The target is an RNA polymerase sigma factor 70 region 4 type 2 domain-containing protein from Novosphingobium.

Target sequence: MSRQPSRRALLRAERRGLSRMTPFQREVFLTLRIETVSYAELARHHGVGVGEIETAFTQALLILMRCVREREPWWRRLWPW

Starting antibody Fv, numbered sequentially along each chain: VH: EVQLEQSGAELMKPGASVKISCKATGYTFTDHYMEWIKQRPGHSLEWIGEIDPGDGSAYYNEKVKGKVTFTADASSNTAYMQLSSLTSEDSAVYYCARDPLDDPYWGQGTTLTVSS VL: DIELTQSPATLSVTPGDSVSLSCRASQSVLLLLHWYQQKSHESPRLLIKYASELESGIPSRFSGSGSGTDFTLSINSVETEDFGVYFCQQLLDTPWTFGGGTKLDIK

All structures and binding effects here are predictions from modelled interfaces, not measurements.

What happens with heavy-chain Leu101Ala and Asp102Arg? Predicted affinity is far lower, and the starting design is kept. In that CDR-H3 loop, Leu101 rests against target Met65 and Arg69 and hydrogen-bonds through its backbone to Arg66, which also forms a salt bridge with Asp102. The variant has no reliable placement, plausibly because alanine gives up packing and the new arginine faces a like charge.

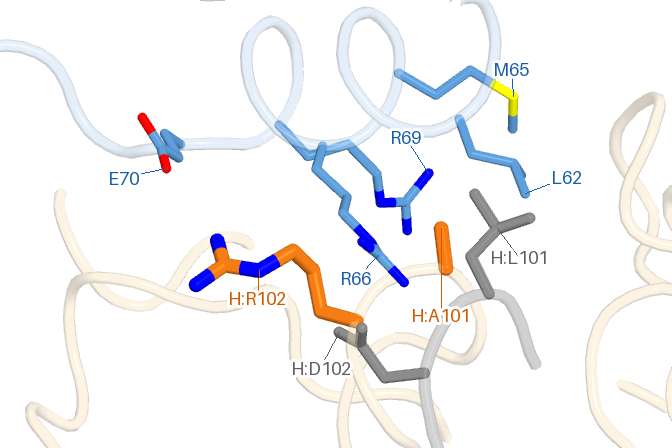
Heavy-chain Leu101Ala and Asp102Arg near target Met65, Arg66 and Arg69, with old side chains gray, new ones orange and target residues blue. Only one of the repeated predictions is pictured each time, with dashes for its possible hydrogen bonds; the discussion ignores those that don't recur across predictions.

How does heavy-chain Leu101Ile fare with light-chain Leu30Ile and Tyr50Gln? Predicted binding is improved, and all three mutations are carried forward. Ile101 keeps the backbone bond and extends its packing to target Leu62 and Arg66. Light-chain Ile30 stays on target Phe57 and trades Thr58 for Glu54, while Gln50 stays on Leu62 and hydrogen-bonds to Gln59 instead of Arg66. A closer fit to this helical surface may explain the gain, but no single mutation can be credited.

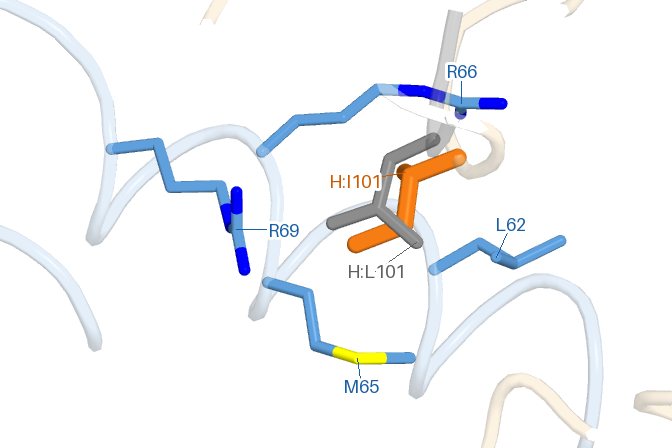
Heavy-chain Leu101Ile beside target Leu62, Met65, Arg66 and Arg69.

What about heavy-chain Ile101Leu with light-chain Leu32Phe? The pair is predicted to bind much worse than the best design so far and is dropped. Phe32 in CDR-L1 adds target Leu61 to the leucine's Thr58, Leu62 and Met65, and heavy-chain Asp52 gains a salt bridge to target Arg71. However, packing is lost between heavy-chain 101 and target Arg66, light-chain Ile30 and target Glu54, and light-chain Gln50 and target Leu62. The bulky ring may unsettle its neighbours.

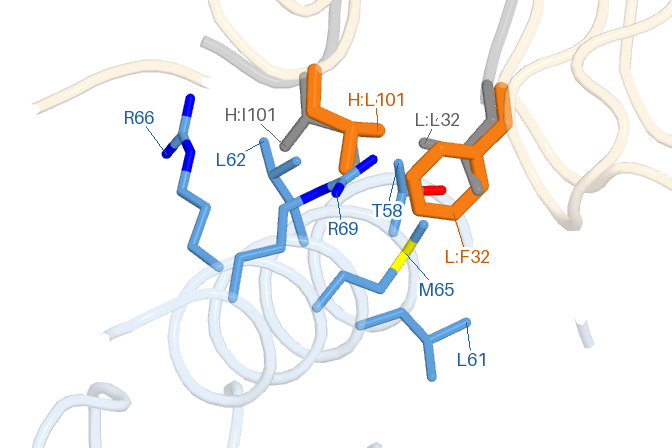
Heavy-chain Ile101Leu and light-chain Leu32Phe with target Thr58, Leu61, Leu62, Met65, Arg66 and Arg69.

What follows from heavy-chain Asp55Arg with light-chain Leu32Lys and Thr94Ser? Predicted binding is greatly reduced, so none is kept. Asp55 and Thr94 only graze target Arg71 and Arg69, respectively, whereas Leu32 sits against target Leu62 and Met65. The model finds no convincing complex, perhaps because lysine brings charge to a hydrophobic patch and arginine adds it near another arginine.

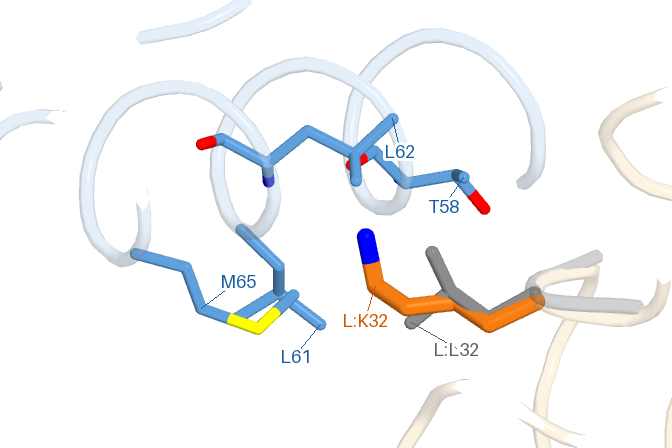
Light-chain Leu32Lys, laid onto the earlier pose, near target Thr58, Leu61, Leu62 and Met65.

What do heavy-chain Tyr59Leu and Ile101Thr do alongside light-chain Ile30Thr? Predicted affinity falls sharply, and the mutations are discarded. Tyr59 only brushes target Ser2 and Arg3, but both isoleucines pack against the target's helical surface. Threonine keeps their branching while being smaller and more polar, which could explain why no dependable pose emerges.

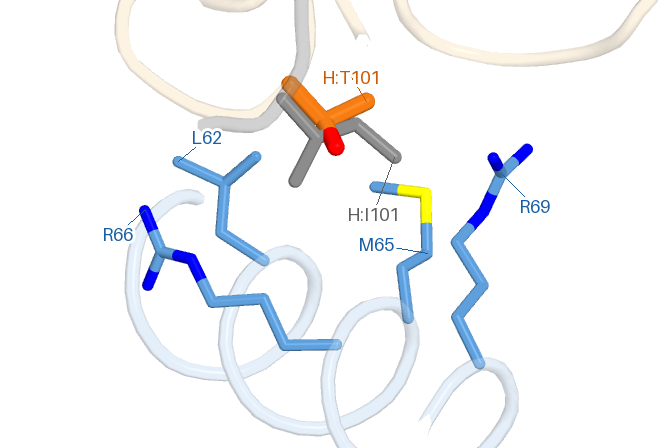
Heavy-chain Ile101Thr, laid onto the earlier pose, near target Leu62, Met65, Arg66 and Arg69.

How about heavy-chain His32Tyr with light-chain Leu31Pro and Thr94Leu? This variant is predicted to bind far worse and is set aside. His32 and Thr94 have little or no target contact, while Leu31 lies against target Glu54, Thr55 and Thr58, with a backbone hydrogen bond to Thr58. Proline may cost packing and distort CDR-L1, though the variant's placement is too uncertain to tell.

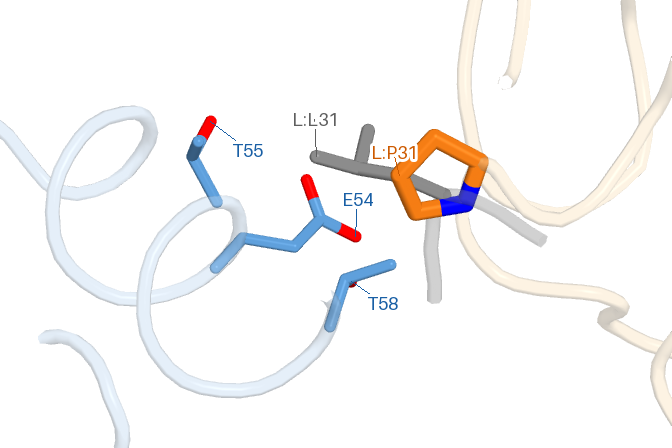
Light-chain Leu31Pro beside target Glu54, Thr55 and Thr58.

What comes of light-chain Leu32Thr and Trp96Val? Predicted binding is much reduced, and neither stays. Leu32 covers target Thr58, Leu62 and Met65, while Trp96 in CDR-L3 just reaches Met65 and Arg69. With both side chains shrunk, the model cannot place the antibody confidently, possibly because too little nonpolar surface meets Met65.

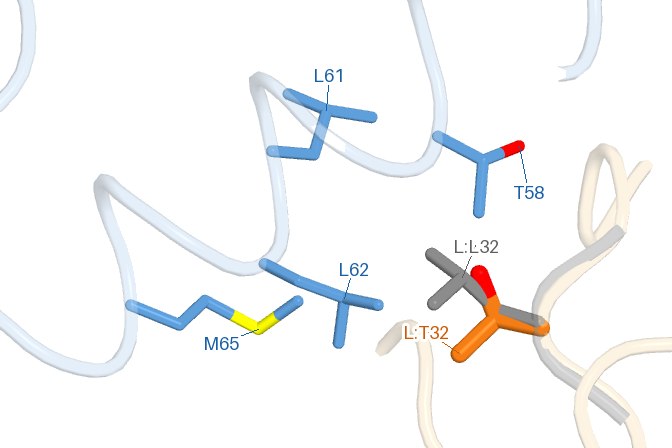
Light-chain Leu32Thr, laid onto the earlier pose, near target Thr58, Leu61, Leu62 and Met65.

What is the effect of heavy-chain Ile101Tyr and light-chain Leu31Tyr? Predicted affinity is far lower, so the best design so far stands. Both original side chains lie directly against the target, Ile101 around Met65 and Leu31 around Thr55. Tyrosine rings may be too large for these sites, and no trustworthy pose is found.

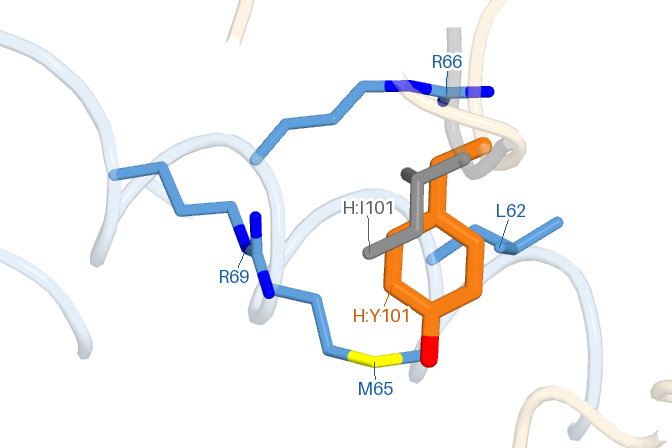
Heavy-chain Ile101Tyr, laid onto the earlier pose, near target Leu62, Met65, Arg66 and Arg69.

What happens with heavy-chain Thr30Gln and His32Lys? The design is predicted to bind better, and both mutations are carried forward. Neither original CDR-H1 residue contacts the target steadily. Gln30 now makes a backbone hydrogen bond to target Arg71, while Lys32 still has no stable partner. The new bond may help, but since it uses the backbone, either mutation could act by reshaping the loop.

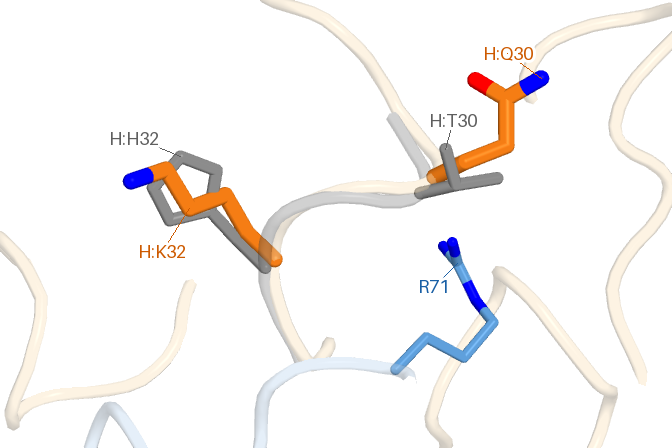
Heavy-chain Thr30Gln and His32Lys with target Arg71.

How do heavy-chain Ser57Asp and light-chain Trp96Phe fare? Predicted affinity is lower, and the pair is dropped. Asp57 in CDR-H2 turns a glancing contact with target Arg3 into a salt bridge. Yet Phe96 loses the tryptophan's slight contact with target Met65, and heavy-chain Ile101 comes off target Leu62. A bridge to the target's loop apparently cannot offset looser central packing.

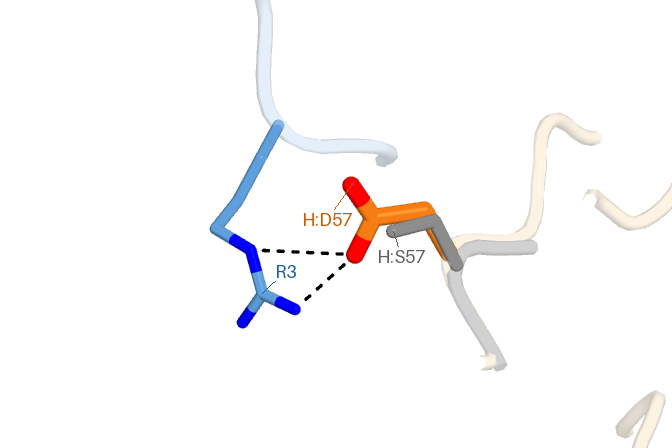
Heavy-chain Ser57Asp beside target Arg3.

What about heavy-chain Asp99Tyr with light-chain Gln50Ser? Predicted binding is severely reduced, and both are rejected. Asp99 forms a salt bridge with target Arg69, as do heavy-chain Glu35 and Glu50. Tyrosine removes charge from this cluster, and serine is probably too short to reach target Gln59 and Leu62 as light-chain Gln50 does. Either could account for the lack of a credible pose.

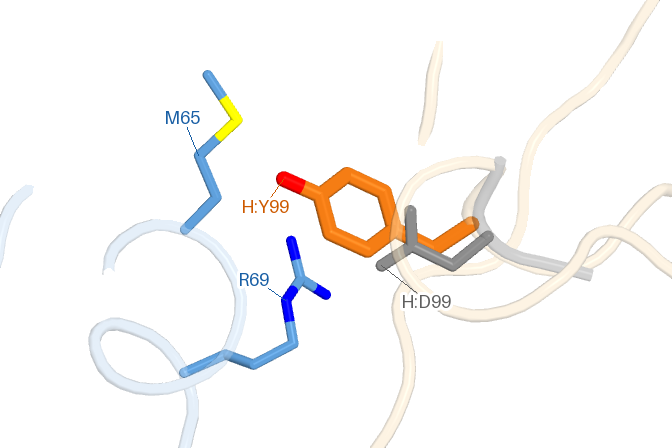
Heavy-chain Asp99Tyr near target Met65 and Arg69.

What do heavy-chain Tyr59His and Ile101Glu do with light-chain Trp96Pro? The variant is predicted to bind much worse and goes no further. Its placement is unreliable. In the best design so far, Tyr59 lies against target Arg3 and hydrogen-bonds to its backbone, while Trp96 skims target Met65 and Arg69. Despite the nearby arginines, glutamate likely suits Ile101's contacts with target Leu62 and Met65 poorly, and proline may also disturb CDR-L3.

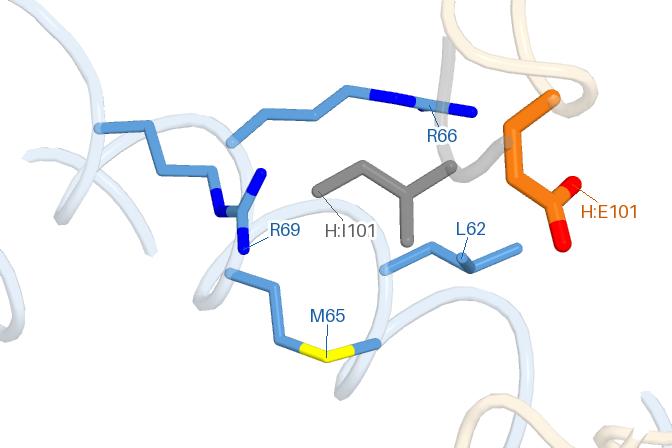
Heavy-chain Ile101Glu, laid onto the earlier pose, near target Leu62, Met65, Arg66 and Arg69.

What follows from heavy-chain Ser57Gln and Ile101Ala with light-chain Leu32Gln? Predicted affinity drops steeply, and none is retained. The antibody adopts a different pose: Ala101 meets target Ser19 and Arg20, Gln32 touches target Ile63 and hydrogen-bonds to the Arg20 backbone, and Gln57 loses the serine's faint contact with target Arg3. The shift suggests that Ile101 and Leu32 anchor the original pose at target Leu62 and Met65.

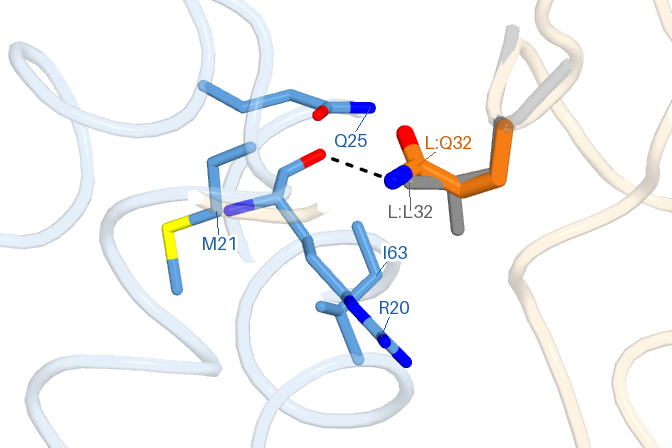
Light-chain Leu32Gln, with the old binder laid onto the new pose, near target Arg20, Met21, Gln25 and Ile63.

How does light-chain Ile30Leu do with Leu31Pro? Predicted binding is strongly reduced, so both are discarded. Leu30 keeps target Phe57 but loses Glu54, Pro31 keeps Glu54 and Thr58 but loses Thr55, and neighbouring light-chain Leu32 leaves target Met65. CDR-L1 seems to loosen as a whole. Proline is a suspect, having appeared in an earlier poor variant, but it is never tested alone.

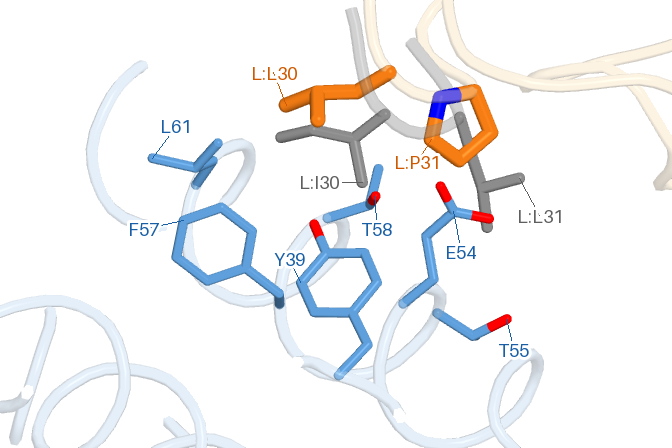
Light-chain Ile30Leu and Leu31Pro with target Glu54, Thr55, Phe57 and Thr58.

What is the effect of heavy-chain Tyr59His and light-chain Gln50Asp? The pair is predicted to bind far worse and is not kept. His59 hydrogen-bonds to target Gln4 instead of holding Arg3, which heavy-chain Ser57 now contacts. In CDR-L2, the shorter Asp50 loses the hydrogen bond to target Gln59 and only grazes Leu62. The new contacts apparently do not replace the old ones.

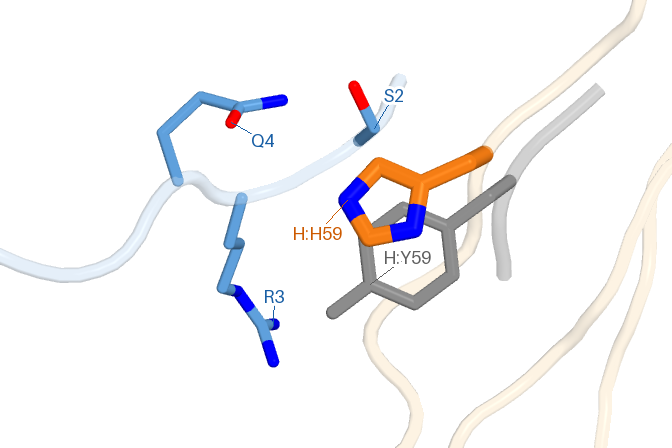
Heavy-chain Tyr59His near target Ser2, Arg3 and Gln4.

What comes of heavy-chain Tyr33Asn, Gly54Ser and Ile101Val? Predicted affinity is much lower, and the best design so far is unchanged. Ser54 settles against target Arg71, which glycine hardly reached, but Asn33 gives up most of the tyrosine's contact with target Arg69. Val101 keeps target Met65 and Arg66, including the backbone bond, while losing Leu62 and Arg69. The smaller side chains probably leave Arg69 poorly enclosed.

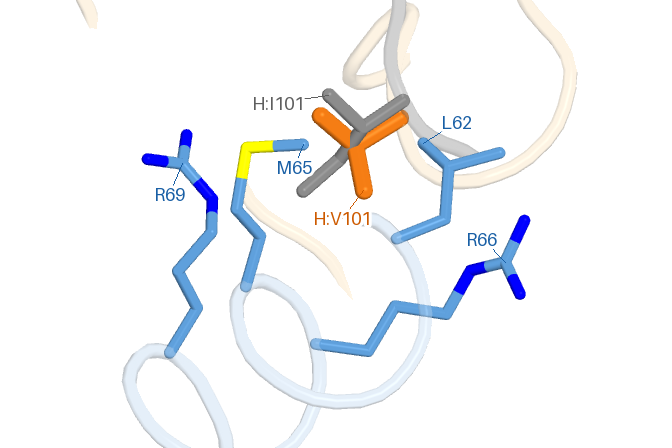
Heavy-chain Ile101Val beside target Leu62, Met65, Arg66 and Arg69.

The overall best design carries heavy-chain Thr30Gln, His32Lys and Leu101Ile with light-chain Leu30Ile and Tyr50Gln. It is predicted to bind far better than the start, with moderate confidence in the modelled interface.

Final sequence: VH: EVQLEQSGAELMKPGASVKISCKATGYTFQDKYMEWIKQRPGHSLEWIGEIDPGDGSAYYNEKVKGKVTFTADASSNTAYMQLSSLTSEDSAVYYCARDPIDDPYWGQGTTLTVSS VL: DIELTQSPATLSVTPGDSVSLSCRASQSVILLLHWYQQKSHESPRLLIKQASELESGIPSRFSGSGSGTDFTLSINSVETEDFGVYFCQQLLDTPWTFGGGTKLDIK

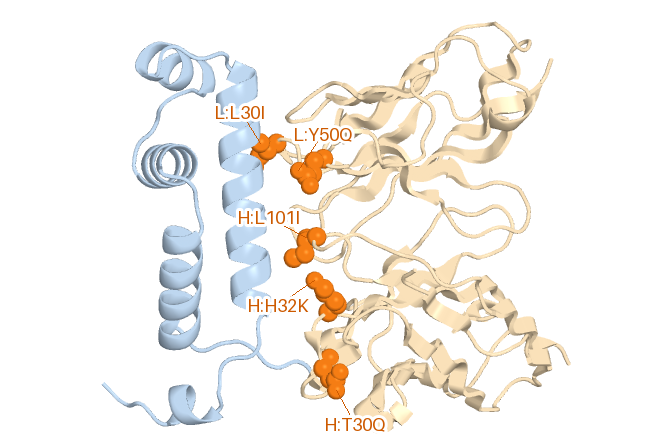
The final complex, with the target pale blue, the binder pale orange and side chains that differ from the start as orange spheres.

The predictions favor medium-sized aliphatic side chains along the target's helical surface: isoleucine at heavy-chain 101 against Leu62, Met65, Arg66 and Arg69, and light-chain Ile30, Leu31 and Leu32 from Glu54 to Met65. They also favor surrounding target Arg69 with the acidic heavy-chain Glu35, Glu50 and Asp99, plus the ring of Tyr33. Around this core, hydrogen bonds join light-chain Gln50 and Ser67 to target Gln59 and Glu54, and heavy-chain Tyr59 and the Gln30 backbone to target Arg3 and Arg71.

The predictions argue against small, polar, charged or aromatic replacements at the aliphatic anchors, proline at light-chain 31, shrinking light-chain Gln50 or Trp96, and trading central packing for a peripheral salt bridge. Every trial combines mutations, so these preferences are inferred from patterns rather than isolated effects.